User: The target is DNA-directed RNA polymerase subunit alpha from Clostridium, possibly one domain of it: MRKNKRDELRELNLSIRAYNSLRNMGINTLEDLSMYSKKQLYQFKGIGIVSLRKIEKGLDKKNMKMEAV

The starting nanobody, numbered sequentially along its chain, is: EVQLVESGGGLVQPGGSLTLSCAASGFTFSSYQMAWYRQAPGKKRELVAYILDDGTTRYMKSVKGRFTISRDNAKNSVYLQMNSLRAEDTAVYYCAAIDFRLNAIYWGQGTLVTVSS

This is the structural model for those sequences.
Amino acid sequence: MRKNKRDELRELNLSIRAYNSLRNMGINTLEDLSMYSKKQLYQFKGIGIVSLRKIEKGLDKKNMKMEAV
Amino acid sequence: EVQLVESGGGLVQPGGSLTLSCAASGFTFSSYQMAWYRQAPGKKRELVAYILDDGTTRYMKSVKGRFTISRDNAKNSVYLQMNSLRAEDTAVYYCAAIDFRLNAIYWGQGTLVTVSS
Repeated sequence: MRKNKRDELRELNLSIRAYNSLRNMGINTLEDLSMYSKKQLYQFKGIGIVSLRKIEKGLDKKNMKMEAV
Repeated sequence: EVQLVESGGGLVQPGGSLTLSCAASGFTFSSYQMAWYRQAPGKKRELVAYILDDGTTRYMKSVKGRFTISRDNAKNSVYLQMNSLRAEDTAVYYCAAIDFRLNAIYWGQGTLVTVSS
């Protein structure tokens, strides 16, 4: 099994807990992530304000944004 | 025990339509976020659409305007109406139930959709 396949979520530099929380909830790509609002992501166990800032920054680099509401 | 059973997959021509259904049991359906994911050969499973308990819907960019997710809480069912189908929509489609309190997602077994002339 190759472990060097690109994983878009790893580019966000999230803590292991935050990363695992997203993957456990079926979020695998930046597009998946952009389908959620900040409020919704904050409900995920392990997702705090630092993680949300990193998510916003990573999406901005790809000209993407979280849902407004 | 949570069970999700998809149906409605099949072979359809480009430009055609198909309705997927997902029957749910083993949990309080009306309080869960429900979703459809898909996985094409050699690709990662991707979120297609979701519907919240309050009826709010969201769609991936490539299916907006063509696909409609809906739910019928009386029948414990979620649906995906797929219109204007394209070859790139070919995939196994999975129904999912998302539990934010347990930080968990429950999957169905999948139903195959093939879009080909």

Advisor: All structures and outcomes here are computed predictions, with no binding measurements behind them.

User: What does histidine in place of the binder's Ala104, in CDR3, do?

Advisor: The mutant ranks about level with the start, which remains the running best. Alanine only grazes the target's Met25, and histidine adds just a faint touch on neighbouring Asn24.

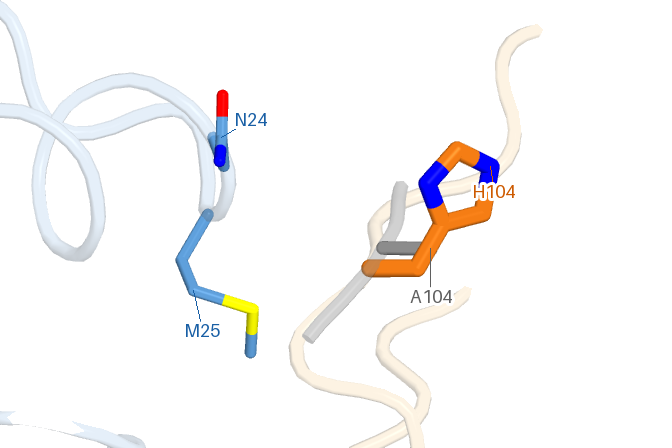
Histidine (orange) in place of Ala104 (gray), with target Asn24 and Met25 in blue. Each close-up shows one of several predicted models, with close polar atoms joined by dashes; only those that persist from model to model count as bonds in the text.

User: And tyrosine in place of Leu52, in CDR2?

Advisor: The predicted effect is negative. Leucine lies at the edge of target Gln40, and the mutant has no reliable pose. The large ring may be hard to accommodate.

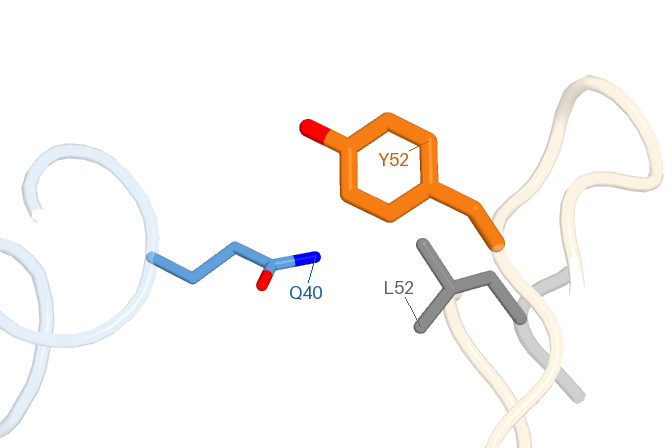
Tyrosine in place of Leu52, with target Gln40.

User: What about aspartate in place of Tyr50 in CDR2, with leucine in place of Ile98 in CDR3?

Advisor: It ranks lower. Tyr50 rests against target Met35 and Tyr36 and hydrogen-bonds to Gln40 and the Met35 backbone, whereas Ile98 hardly reaches the target. Losing the ring is a plausible cause, but the edits come together and the mutant's pose is uncertain.

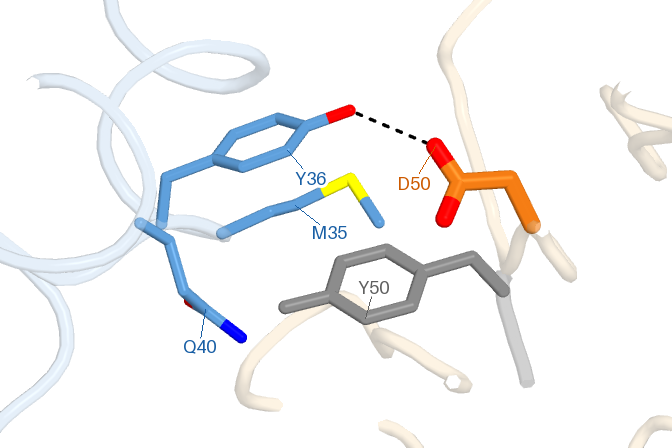
Aspartate in place of Tyr50, with target Met35, Tyr36 and Gln40.

User: Histidine in place of Leu52, with asparagine in place of CDR3's Asp99?

Advisor: The ranking hardly moves. Histidine packs against target Gln40 and hydrogen-bonds to it, while position 99 still only brushes target Met25. The binder's Phe100 loses its packing on Met25, perhaps offsetting the new bond.

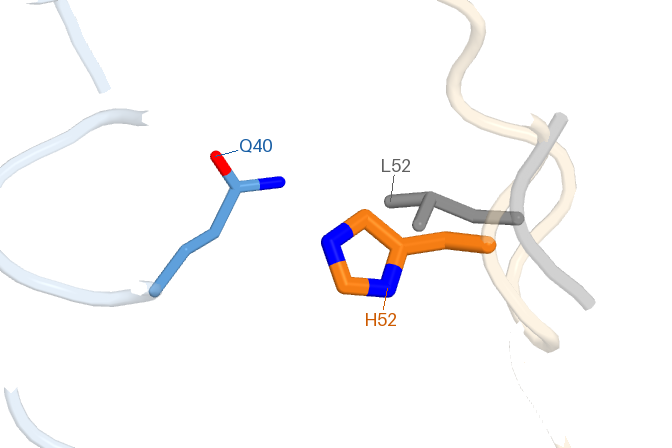
Histidine in place of Leu52, with target Gln40.

User: Asparagine in place of Gln33 in CDR1, with leucine in place of Phe100 in CDR3?

Advisor: That is a predicted loss. Gln33 hydrogen-bonds to target Tyr36, and Phe100 lies against target Met25 and Phe44. The smaller replacements may fall short, but the mutant cannot be placed confidently, and neither edit can be singled out.

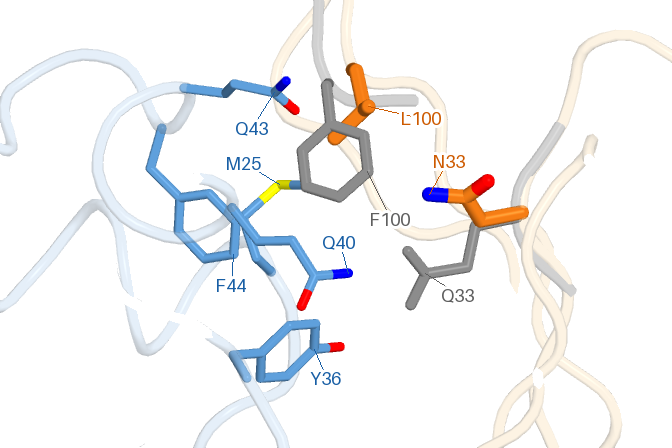
Asparagine in place of Gln33 and leucine in place of Phe100, laid onto the earlier pose, with target Met25, Tyr36 and Phe44.

User: How does phenylalanine in place of Tyr50 fare?

Advisor: The predicted effect is neutral. The ring still covers target Met35 and Tyr36, though both hydrogen bonds go with the hydroxyl. The binder's Arg58 picks up the bond to the Met35 backbone, while its Leu47 and Met60 each lose a contact. The ring seems to matter more than the hydroxyl.

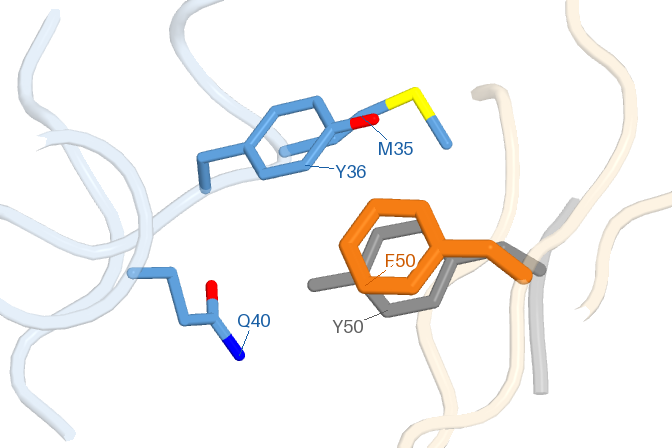
Phenylalanine in place of Tyr50, with target Met35, Tyr36 and Gln40.

User: Tryptophan in place of Arg58, in CDR2?

Advisor: This mutant ranks lower. Arginine forms a salt bridge with target Glu67 and a hydrogen bond to the target's Val69 backbone. No dependable pose emerges with tryptophan, whose lack of charge is a likely reason for the drop.

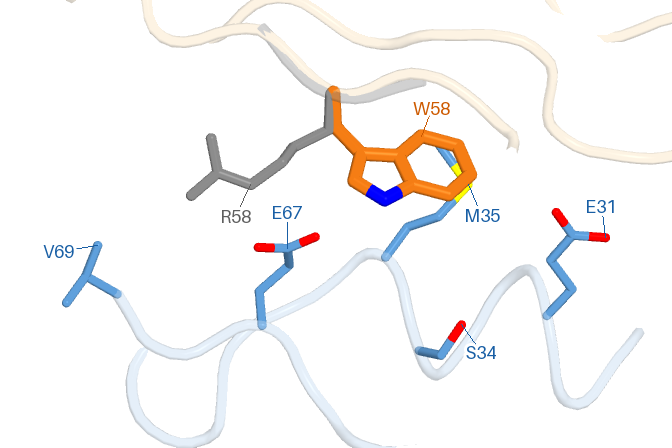
Tryptophan in place of Arg58, laid onto the earlier pose, with target Met35, Glu67 and Val69.

User: Serine in place of Asp99?

Advisor: It brings a large predicted gain and becomes the running best. Both residues merely skim target Met25, so the contacts don't explain it. A smaller side chain may suit the loop's shape, since the earlier mutant carrying asparagine also removes the charge yet gains nothing.

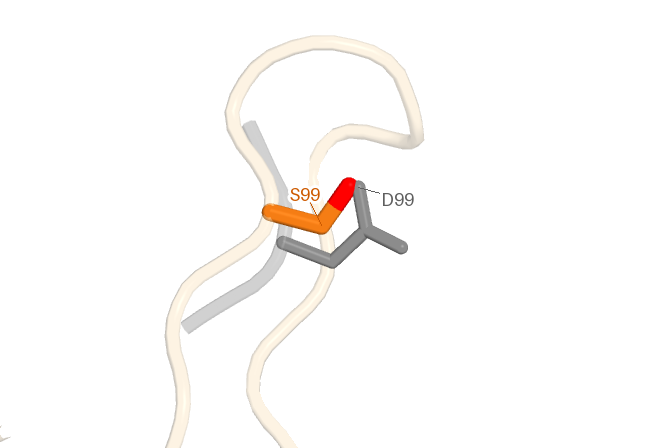
Serine in place of Asp99, with no target residue near enough to draw.

User: Aspartate in place of Asn103, in CDR3?

Advisor: The predicted effect is strongly negative. Asparagine packs against target Met25 and Lys45, and aspartate keeps only the latter. As the two are nearly the same shape, the charge is probably unwelcome, even beside a lysine.

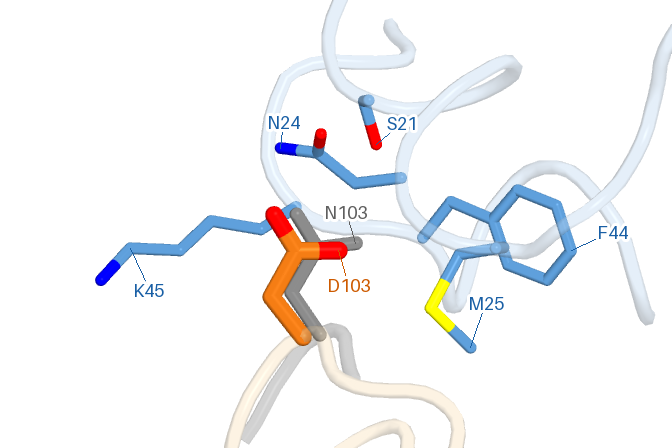
Aspartate in place of Asn103, with target Met25 and Lys45.

User: What happens with histidine in place of Arg58?

Advisor: A predicted loss follows. Histidine still touches target Glu67, but the salt bridge is gone. This suggests that contact alone cannot replace arginine's positive charge.

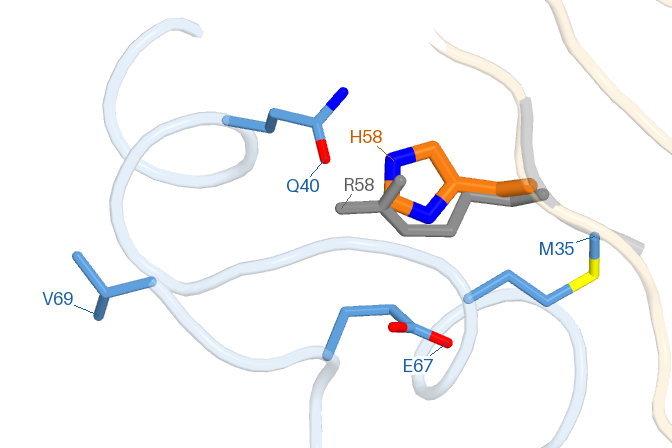
Histidine in place of Arg58, with target Glu67 and Val69.

User: Aspartate in place of Asn103, now with asparagine in place of Ala104?

Advisor: The pair ranks far lower than the running best. Aspartate again loses target Met25, which position 104 scarcely reaches. In the binder's framework, Tyr37 shifts its hydrogen bond from the backbone of target Gly26 to that of Met25, and Leu47 stops packing against target Asp32.

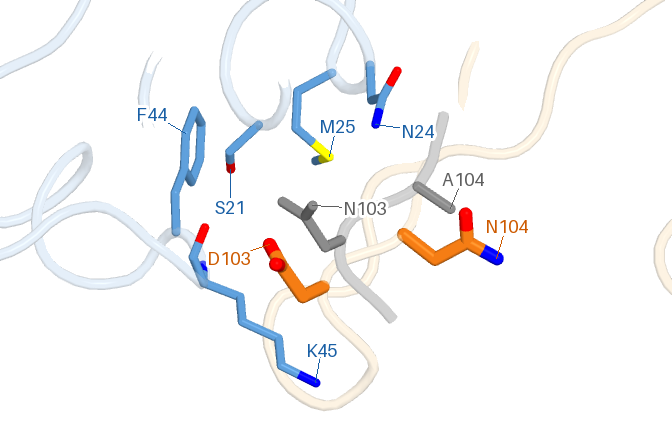
Aspartate in place of Asn103 and asparagine in place of Ala104, with target Met25 and Lys45.

User: And arginine in place of Asn103?

Advisor: The predicted loss is large. Arginine trades the packing on target Met25 and Lys45 for a hydrogen bond to the Gln43 backbone. The binder's Gln33 loses its bond to target Tyr36, and its Lys44 comes near the like-charged target Arg23. Position 103 appears to suit neither charge.

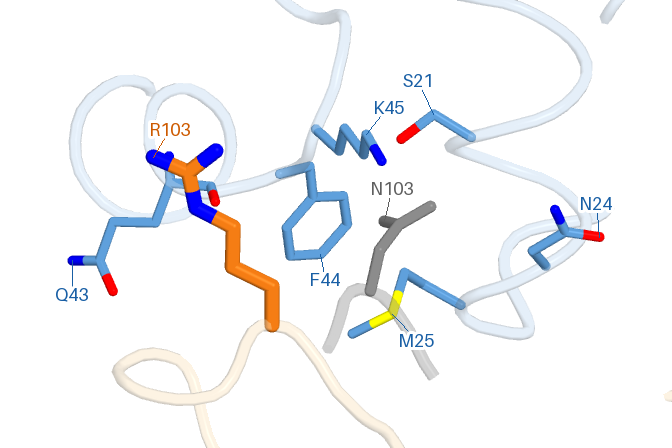
Arginine in place of Asn103, with target Met25, Gln43 and Lys45.

User: Asparagine in place of Leu52?

Advisor: The ranking is essentially unchanged. Either side chain makes only glancing contact with target Gln40, so there seems little to lose.

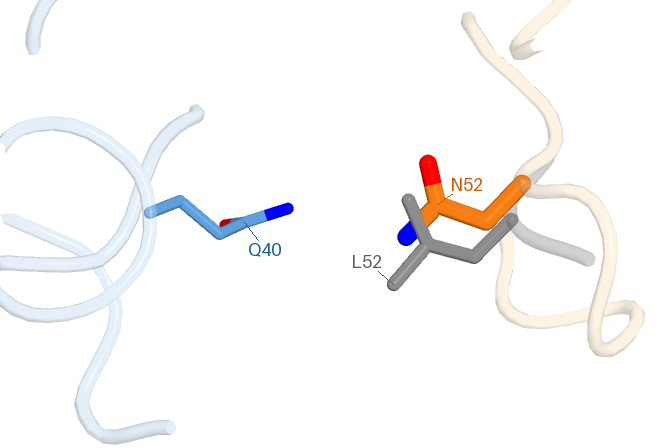
Asparagine in place of Leu52, with target Gln40.

User: Methionine in place of Phe100, with leucine in place of Ala104?

Advisor: This ranks higher, and both edits join Ser99 in the running best. Phenylalanine lies against target Met25, Gln43 and Phe44; flexible methionine gives up Met25 but adds Tyr36 and Gln40. Position 104 stays at the margin. The broader packing may help, though neither edit is tested alone.

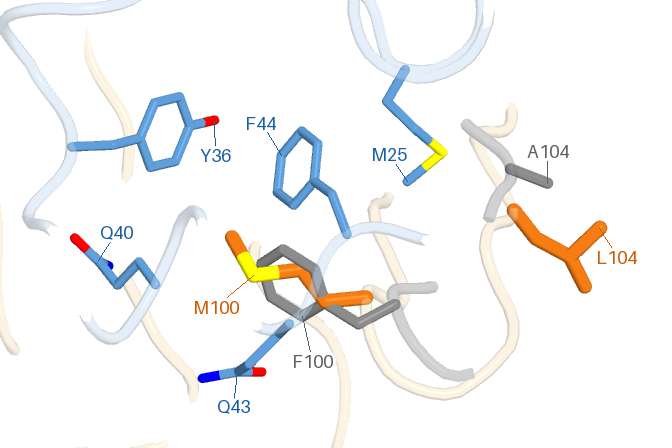
Methionine in place of Phe100 and leucine in place of Ala104, with target Met25, Tyr36, Gln40, Gln43 and Phe44.

User: Tyrosine in place of Arg58, with isoleucine in place of Ser99?

Advisor: Together they give a large predicted loss. Tyrosine packs against target Gln40, Glu67 and Val69 but forms no salt bridge. Isoleucine, like serine, hardly meets the target, and the binder's Gln33 loses its bond to target Tyr36. The missing charge, the bulk at 99 or both could be responsible.

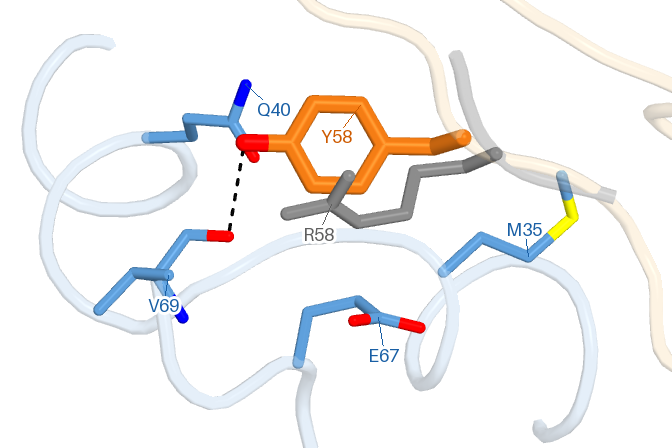
Tyrosine in place of Arg58, with target Gln40, Glu67 and Val69.

User: Tryptophan in place of Tyr50, with valine in place of CDR3's Ile105?

Advisor: The predicted effect is negative. Tryptophan covers target Met35, Tyr36 and Gln40 without tyrosine's hydrogen bonds, and valine keeps isoleucine's contact with target Met25. Phenylalanine sheds the same bonds at no evident cost, so the bigger ring or the shorter valine is a likelier cause.

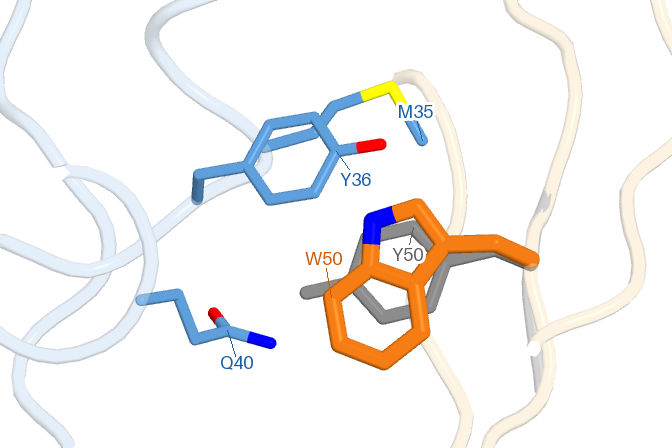
Tryptophan in place of Tyr50, with target Met35, Tyr36 and Gln40.

User: Serine in place of Tyr50, with isoleucine in place of Arg58?

Advisor: The mutant ranks far lower and has no trustworthy pose. It removes both the ring lying on target Met35 and Tyr36 and the charge paired with target Glu67, probably costing two anchors at once.

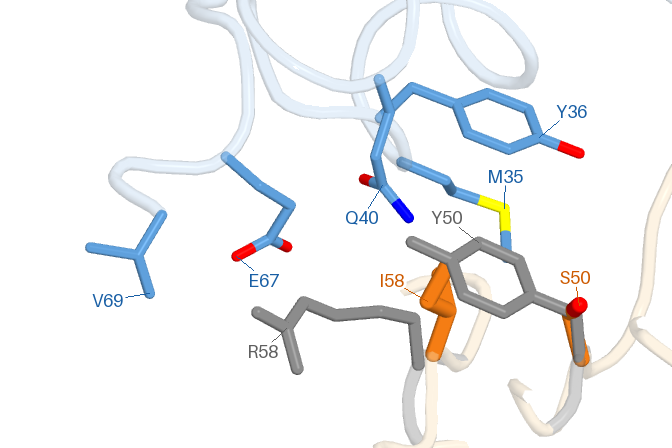
Serine in place of Tyr50 and isoleucine in place of Arg58, laid onto the earlier pose, with target Met35, Tyr36 and Glu67.

User: Glutamine in place of Asn103?

Advisor: The predicted effect is positive, and the edit enters the running best. Asparagine packs against target Lys45 and hydrogen-bonds to its backbone. Glutamine keeps both contacts and adds packing on target Phe44 and a bond to the Gln43 backbone, although the binder's Met100 lets go of target Tyr36 and Gln40. The extra methylene seems to give reach without charge.

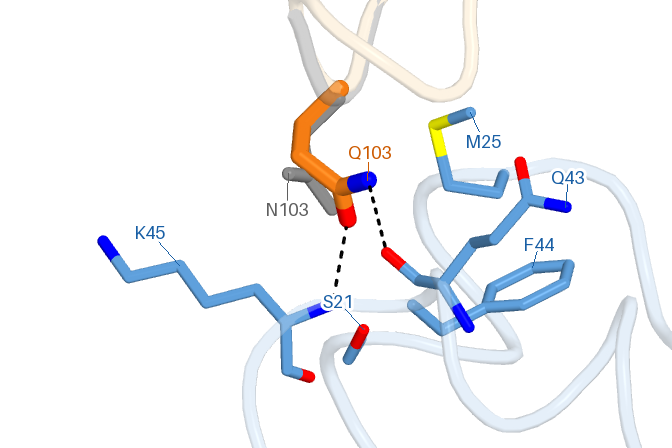
Glutamine in place of Asn103, with target Gln43, Phe44 and Lys45.

User: Isoleucine in place of Leu104?

Advisor: It ranks about the same, so leucine stays. Both isomers only brush target Met25.

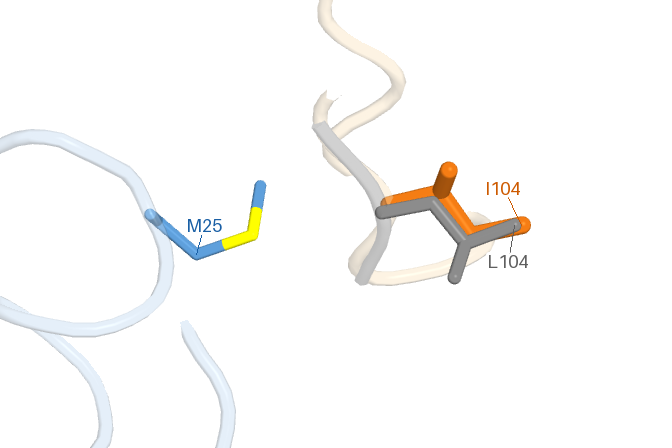
Isoleucine in place of Leu104, with target Met25.

User: Which design ranks highest overall?

Advisor: The one carrying Ser99, Met100, Gln103 and Leu104, which ranks far higher than the start and has a confidently predicted interface: EVQLVESGGGLVQPGGSLTLSCAASGFTFSSYQMAWYRQAPGKKRELVAYILDDGTTRYMKSVKGRFTISRDNAKNSVYLQMNSLRAEDTAVYYCAAISMRLQLIYWGQGTLVTVSS

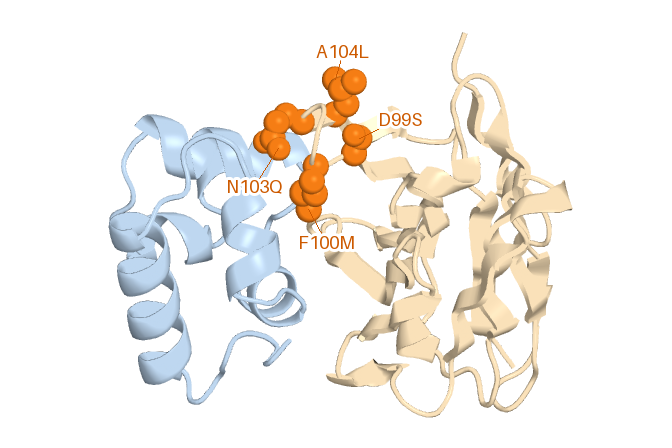
The final complex, with the target pale blue, the binder pale orange and side chains that differ from the start as orange spheres.

User: What does this target want from a binder?

Advisor: In CDR2, the predictions favor tyrosine or phenylalanine at 50, against target Met35 and Tyr36, and arginine at 58, paired with target Glu67. In CDR3, they favor a small serine at 99 and a neutral amide at 103, preferably glutamine, which reaches the backbone of target Gln43 and Lys45. Methionine at 100, against target Gln43 and Phe44, is favored in combination with leucine at 104.

The best design also retains Gln33 bonded to target Tyr36 and Ile105 against target Met25. Its framework residues Tyr37, Arg45, Leu47 and Lys61 meet target Gly26, Asn28, Asp32 and Glu31, respectively. Binder positions 52 and 104 are peripheral and accept several side chains.

The predictions argue against a charge at 103, replacing Arg58 and putting tyrosine at 52. On the weaker evidence of paired edits, they also disfavor small residues or tryptophan at 50 and isoleucine at 99.